Nanobody mutations against a Cohnella DUF2508 family protein

Target, the DUF2508 family protein from Cohnella (possibly one domain of it): MNHERIAELRALEADCYGVCFYMLQEEKSALQAAQAALADLYRDGEFWRLQVQERERQLFRVAVSRALKQCGQ

Starting nanobody binder, numbered sequentially along the chain: QVKLEESGGGLVQAGGSLRLSCAASGRTDNIKIMGWFRQTPGKERELVAAIVLLDDSTHYADSVKGRFTISRDNAKSTVYLQMNSLKPEDTAVYYCAAYASLNSPTYWGPGTQVTVSS

Predicted structure:
Amino acid sequence: MNHERIAELRALEADCYGVCFYMLQEEKSALQAAQAALADLYRDGEFWRLQVQERERQLFRVAVSRALKQCGQ
Amino acid sequence: QVKLEESGGGLVQAGGSLRLSCAASGRTDNIKIMGWFRQTPGKERELVAAIVLLDDSTHYADSVKGRFTISRDNAKSTVYLQMNSLKPEDTAVYYCAAYASLNSPTYWGPGTQVTVSS
């Protein structure tokens, strides 16, 4: 059951990192933000009910939010 | 593939306003985020504002919240940065940048100078 969600998130990892790197322009902080975004998405019950195109929108919103939080450190 | 060109920079007194424009041309249908970065000499580029084209959500650096507004014109593939209540600390070269995917490079404009005099 959780194996499907984990596999889906691993397939989305590249997109999370790409967004976070765009925002932060630095690899270490981008990786930290991307990992936090993936954790948020894993726990988000609504994310798993979304259709594929809507998942992309939510992924971007969460990744951008985590990248901005990383800037505030 | 994608070309970005900024306009609207210049010299302005503190407290004044400027509006930057970024026109995107080429294969623009895959662009997912557009935004503005700025850079002062000897420092790294920093994010100023971004708009996610998938949902039009907007995001700002803390230093510009309440003063700057990012927006877009869907018909023209153009993004704007309205800069109000400008401070000398806002002096920088402002770059438009676009994100399409990890497998594409970030696309950058050549930059436009904004100078805020005290």

All structures and binding effects here were predicted by computation, and none is an experimental result.

1. The binder mutations were G to H at position 35, A to S at 97, A to P at 98 and L to I at 102. G35 and A97 had made backbone hydrogen bonds to target Y22, A98 had grazed it, and L102 had rested on target A14 and G18. Predicted affinity fell sharply from the starting design. H35 pressed against target Y22 and M23 without the hydrogen bond, and binder I33 lost Y22, suggesting crowding around that ring.

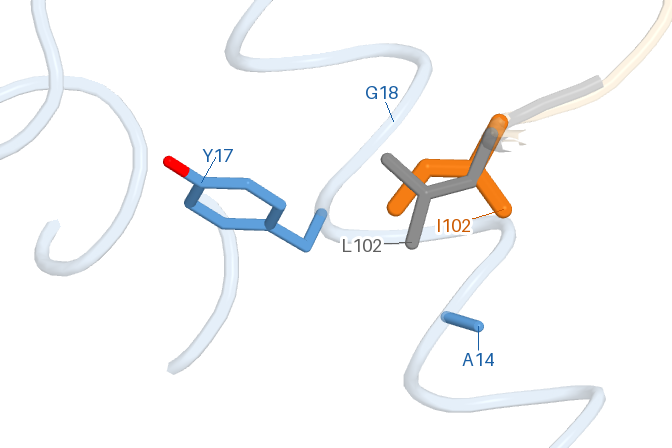
L to I at position 102 near target A14, Y17 and G18, with the old side chain gray, the new one orange and target residues blue. These views use one predicted model apiece and draw its polar contacts as dashes; the text counts only contacts that most of the models share.

2. In CDR3, A went to T at position 97 and Y to V at 99. A97 had held target Y22, while Y99 had spanned target G18, V19, Y22 and F60. The mutant was predicted to bind far worse. V99 reached only Y22, and binder L102 shifted toward V19 and F60. Valine was probably too small to replace the ring.

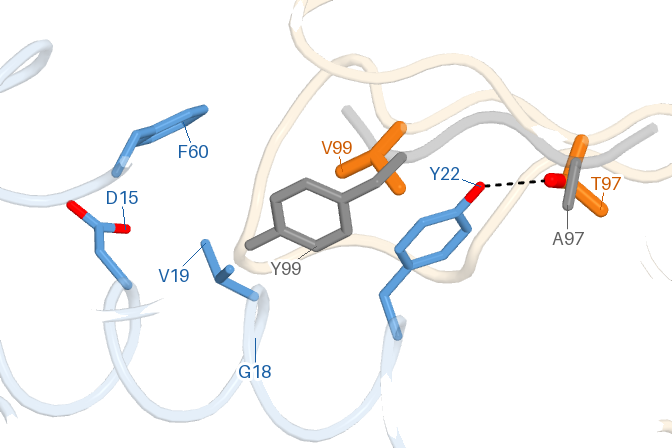
Y to V at position 99 and A to T at 97, with target G18, V19, Y22 and F60.

3. This mutant changed K to M at position 32, M to F at 34, Y to Q at 99 and L to S at 102. K32 had formed a salt bridge with target E56, M34 had brushed target Y22, and Y99 and L102 had covered the helix around target G18. Predicted affinity dropped steeply, and no reliable complex emerged. Losing both charge pairing and nonpolar surface may have been responsible.

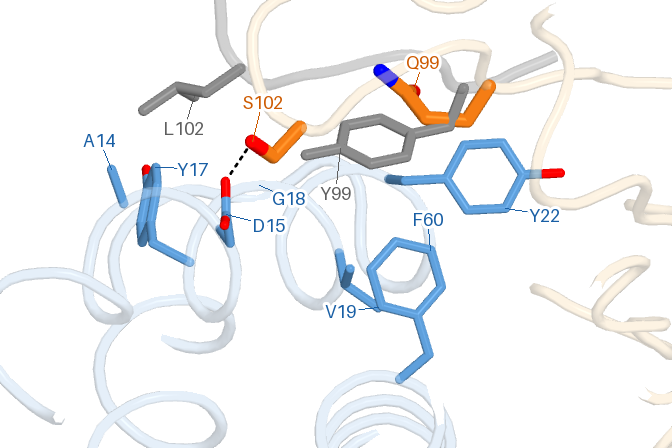
Y to Q at position 99 and L to S at 102, with target A14, G18, Y22 and F60.

4. The mutations were K to W at position 32 and, in CDR2, A to L at 50, V to Q at 52 and H to M at 59. The old residues had touched target E56 and F60, M23 (faintly), F60, and V64 and L68, respectively. Much weaker binding was predicted, with an uncertain placement. Tryptophan could not replace the salt bridge, though any of the mutations might have contributed.

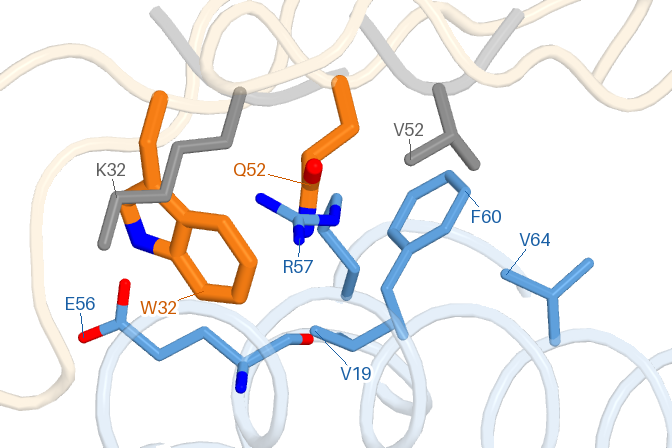
K to W at position 32 and V to Q at 52, with target E56, R57 and F60.

5. I became Y at position 33, and H became S at 59. In CDR1, I33 had nestled among target V19, Y22 and F60; H59 had met target V64 and L68. The mutant was predicted to bind far worse and could not be docked with confidence. Tyrosine may have been too bulky between the target's rings.

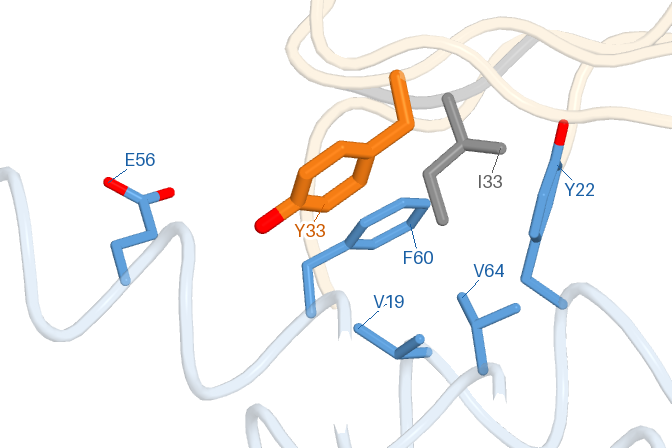
I to Y at position 33, with target V19, Y22 and F60.

6. Next came I to G at position 33, G to V at 35, Y to F at 99 and L to F at 102. I33, G35 and Y99 had all touched target Y22, and L102 had lain on target A14 and G18. Predicted affinity fell greatly, leaving no dependable structure. Removing the isoleucine side chain plausibly left a hollow, but its effect could not be separated from the others.

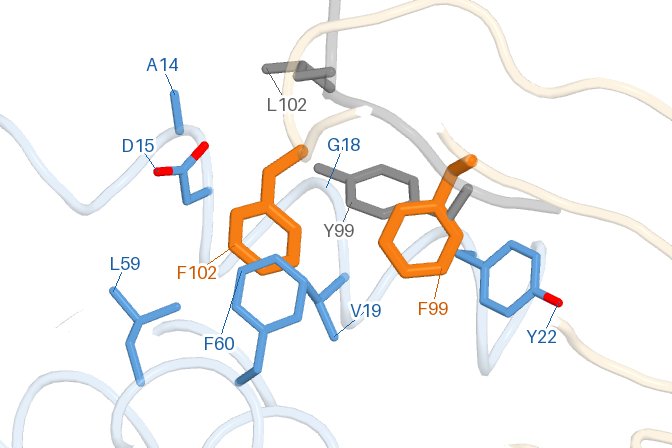
L to F at position 102 and Y to F at 99, overlaid on the earlier design's pose, with target A14, G18, Y22 and F60.

7. L was changed to M at position 54 and L to V at 102. L54 had leaned on target E56, R57 and F60, and L102 on target A14 and G18. This mutant was predicted to bind better and became the best design so far. Both new side chains stayed nonpolar and kept the same partners, so the contacts did not explain the gain.

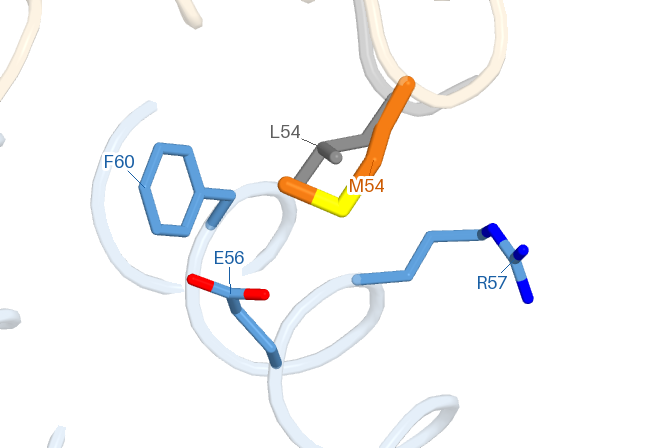
L to M at position 54, with target E56, R57 and F60.

8. The mutant carried K to R at position 32, M to R at 34, M to L at 54 and V to G at 102. K32 and M54 had shared target E56 and F60, M34 had skimmed target Y22, and V102 had covered target A14 and G18. Predicted affinity was about unchanged, so mutant 7 was retained. R32 preserved the salt bridge. Binder Y99 and the G102 backbone formed hydrogen bonds to target D15, perhaps offsetting the lost valine packing.

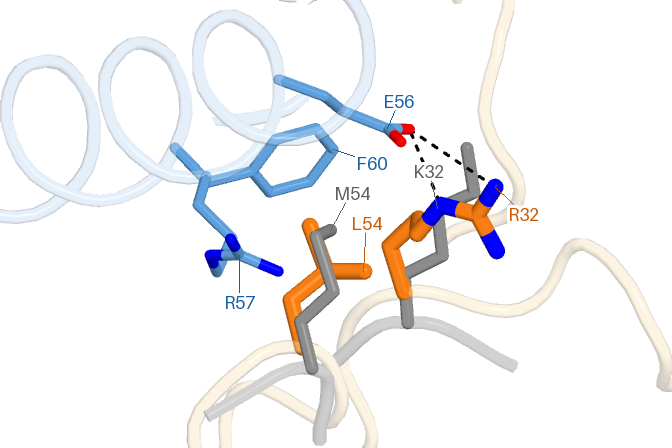
M to L at position 54 and K to R at 32, with target E56, R57 and F60.

9. K to R at position 32 and M to L at 54, both beside target E56 and F60, were combined with P to R at 105 and T to I at 106. P105 had had no stable partner, and T106 had touched target Y22. Predicted affinity rose, making this the best design so far. I106 reached target F21 as well as Y22, while R105 stayed free. New hydrogen bonds linked binder L54 to target R57, through backbone, and binder Y99 to target D15. Since mutant 8 also had R32 and L54, the added nonpolar contact of I106 was a plausible but unproven cause.

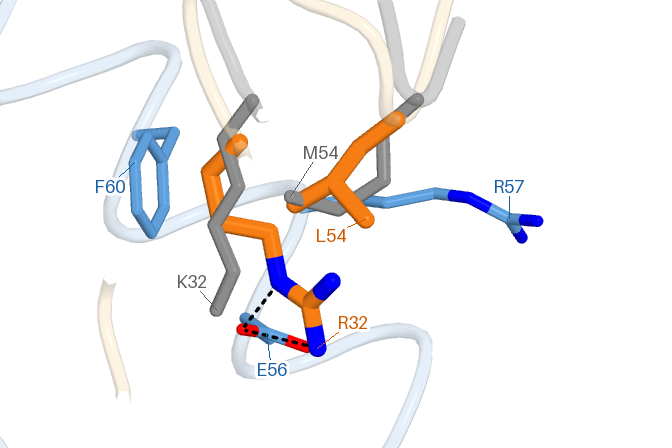
M to L at position 54 and K to R at 32, beside target E56, R57 and F60.

10. Y went to I at position 99 and S to L at 104. Y99 had bonded to target D15 and covered G18, V19, Y22 and F60; S104 had only grazed target A14 and D15. The mutant was predicted to bind far worse, with no trustworthy arrangement. Isoleucine lacked both the ring and the hydroxyl, the likelier source of the loss.

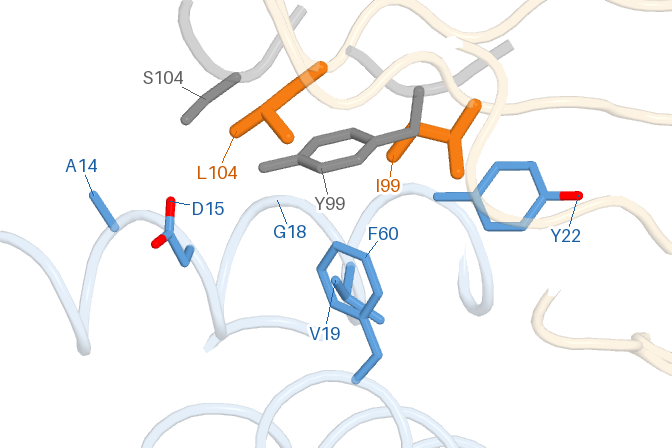
Y to I at position 99 and S to L at 104, with target A14, D15, Y22 and F60.

11. The mutations were R to Q at position 32 and A to I at 97. R32 had paired with target E56, and A97 had sat against target Y22. Predicted affinity fell sharply, and the binding mode was unresolved. Glutamine removed the charge, and isoleucine may have crowded Y22.

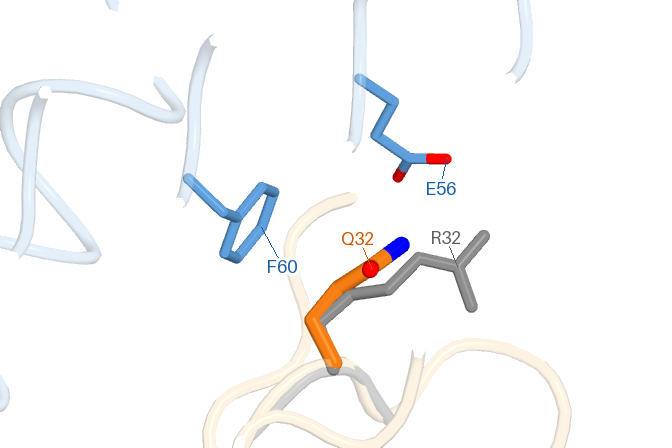
R to Q at position 32, overlaid on the earlier design's pose, with target E56 and F60.

12. R became H at position 32, and G became N at 35. R32 had engaged target E56 and F60, and the G35 backbone had bonded to target Y22. Far weaker binding was predicted. H32 kept only F60. N35 retained the backbone bond and pressed on Y22, but binder Y99 lost its bond to target D15. Both the missing salt bridge and the added bulk could have mattered.

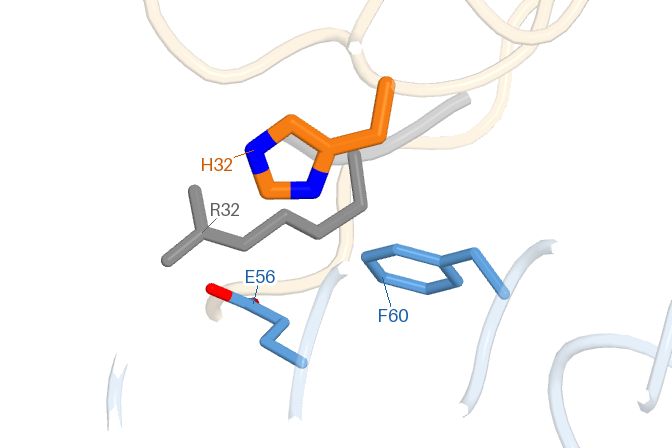
R to H at position 32, with target E56 and F60.

13. A was changed to P at position 97 and S to T at 104. A97 had adjoined target Y22, and S104 had lain at the edge of target A14 and D15. The mutant was predicted to bind about equally well, and mutant 9 was kept. P97 preserved the packing and backbone bond to Y22, suggesting that a compact nonpolar residue fitted there. T104 settled on A14 without evident benefit.

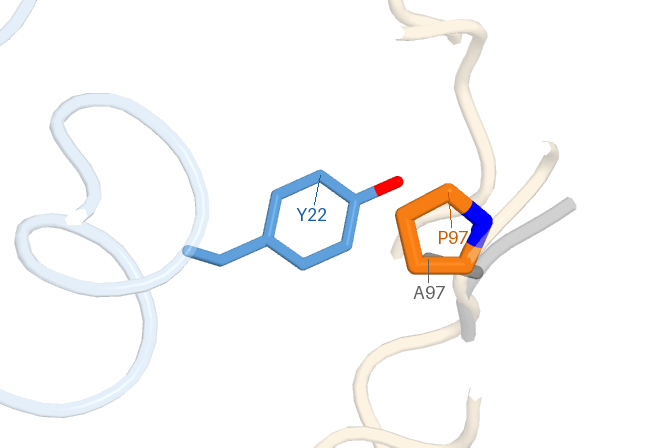
A to P at position 97, with target Y22.

14. This mutant paired I to Y at position 33 with D to Y at 55. I33 had filled the space by target V19, Y22 and F60, and D55 had formed a salt bridge with target R61. Predicted affinity dropped greatly, and no convincing complex was found. The echo of mutant 5 pointed to an oversized Y33, although the salt bridge was also removed.

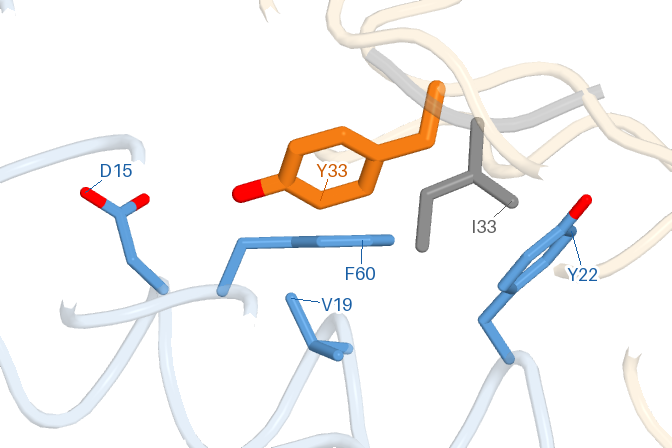
I to Y at position 33, among target D15, V19, Y22 and F60.

15. L went to G at position 54 and S to R at 101. L54 had covered target E56, R57 and F60, whereas S101 had only brushed target D15, E56 and F60. The mutant was predicted to bind worse. R101 formed salt bridges with D15 and E56, but G54 kept just a faint contact with R57. The new charge pairs apparently did not make up for the lost leucine.

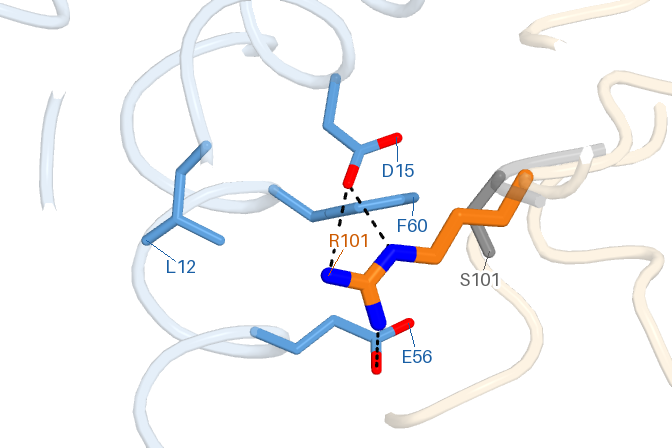
S to R at position 101, with target D15, E56 and F60.

16. The mutations were M to Q at position 34, G to Y at 35, L to D at 54 and A to I at 98. G35 had bonded to target Y22, M34 and A98 had skimmed it, and L54 had rested on target E56, R57 and F60. Predicted affinity fell steeply, without a credible structure. Tyrosine may have crowded Y22, and aspartate would have suited neither acidic E56 nor nonpolar F60.

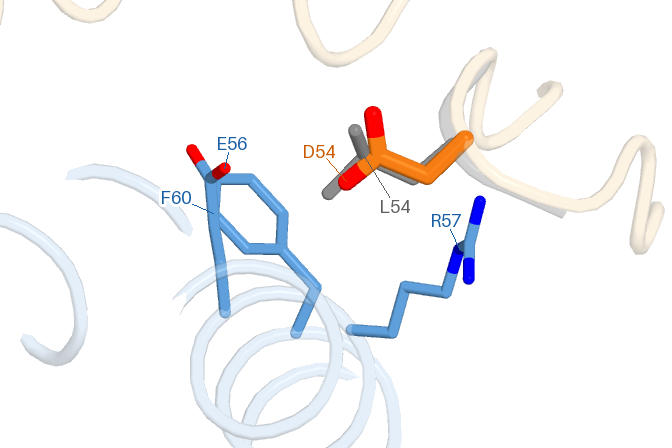
L to D at position 54, overlaid on the earlier design's pose, with target E56, R57 and F60.

17. V became N at position 52, and S became F at 104. V52 had touched target F60, and S104 had scarcely reached target A14 and D15. The mutant was predicted to bind better and replaced mutant 9 as the best design so far. F104 spread across target A11, A14 and D15, while N52 only grazed target F60 and R61. The broad ring probably helped by covering helix surface left open by the small alanines, though it was not tested alone.

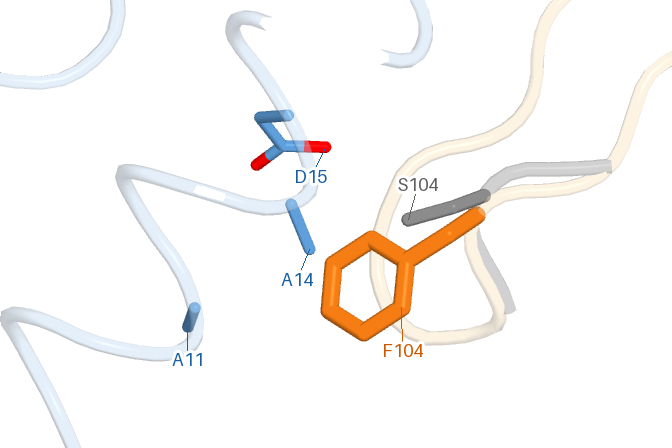
S to F at position 104, with target A11, A14 and D15.

18. I was changed to M at position 33 and H to Y at 59. I33 had contacted target V19, Y22 and F60, and H59 target L68. Predicted affinity stayed about level, so mutant 17 was kept. M33 traded F60 for target V64, and Y59 reached target M23, V64 and L68. Flexible methionine seemed to fit the nonpolar site, but the wider contacts brought no net gain.

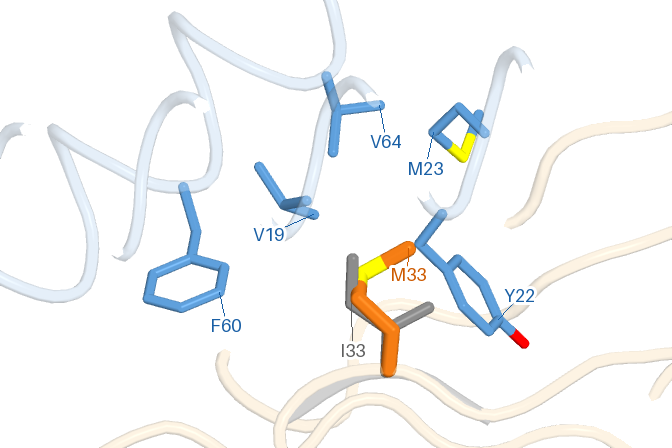
I to M at position 33, with target V19, Y22, F60 and V64.

19. G went to E at position 35 and S to A at 101. G35 had made its backbone bond to target Y22, and S101 had lightly touched target D15, E56 and F60. The mutant was predicted to bind far worse, and its placement was unreliable. A charged side chain forced against Y22 seemed likelier to blame than the modest change at 101.

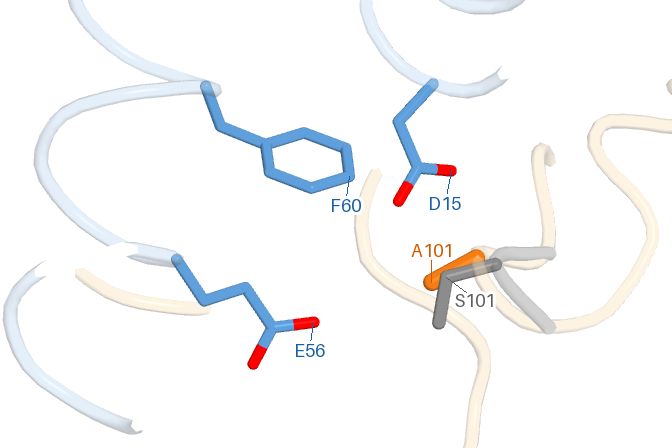
S to A at position 101, overlaid on the earlier design's pose, with target D15, E56 and F60.

Mutant 17 was the best overall, with a confidently modelled interface and far better predicted binding than the start. It carried R32, N52, V102, F104, R105 and I106.

Final sequence: QVKLEESGGGLVQAGGSLRLSCAASGRTDNIRIMGWFRQTPGKERELVAAINLLDDSTHYADSVKGRFTISRDNAKSTVYLQMNSLKPEDTAVYYCAAYASVNFRIYWGPGTQVTVSS

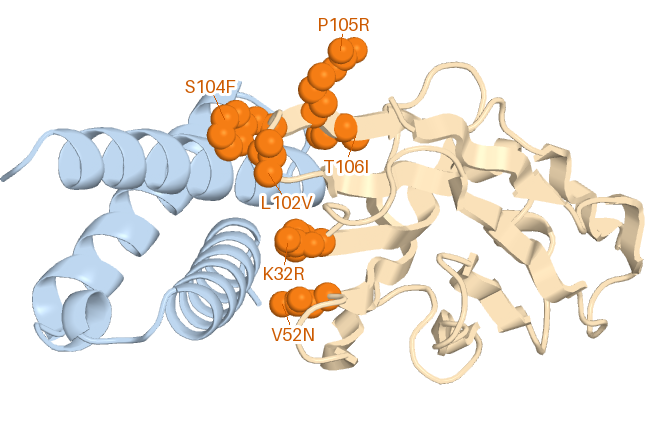
The final complex, with the target pale blue, the binder pale orange and side chains that differ from the start as orange spheres.

The predictions favored a close, largely nonpolar fit around target V19, Y22 and F60. On the binder, this meant tyrosine at 99, which also bonded to target D15, isoleucine or methionine at 33, glycine at 35, and alanine or proline at 97. Around that core they favored lysine or arginine at 32 for target E56, leucine or methionine at 54 beside target R57 and F60, phenylalanine at 104 over target A11 and A14, and isoleucine at 106 against target F21. Binder framework residues F37, R45, L47 and W108 completed the interface along target Y22, M23 and Q25.

The predictions disfavored any side chain tried at binder position 35, tyrosine or glycine at 33, replacing Y99, losing the positive charge at 32, and glycine or aspartate at 54. Because every mutant combined mutations, these preferences were inferred from patterns across mutants.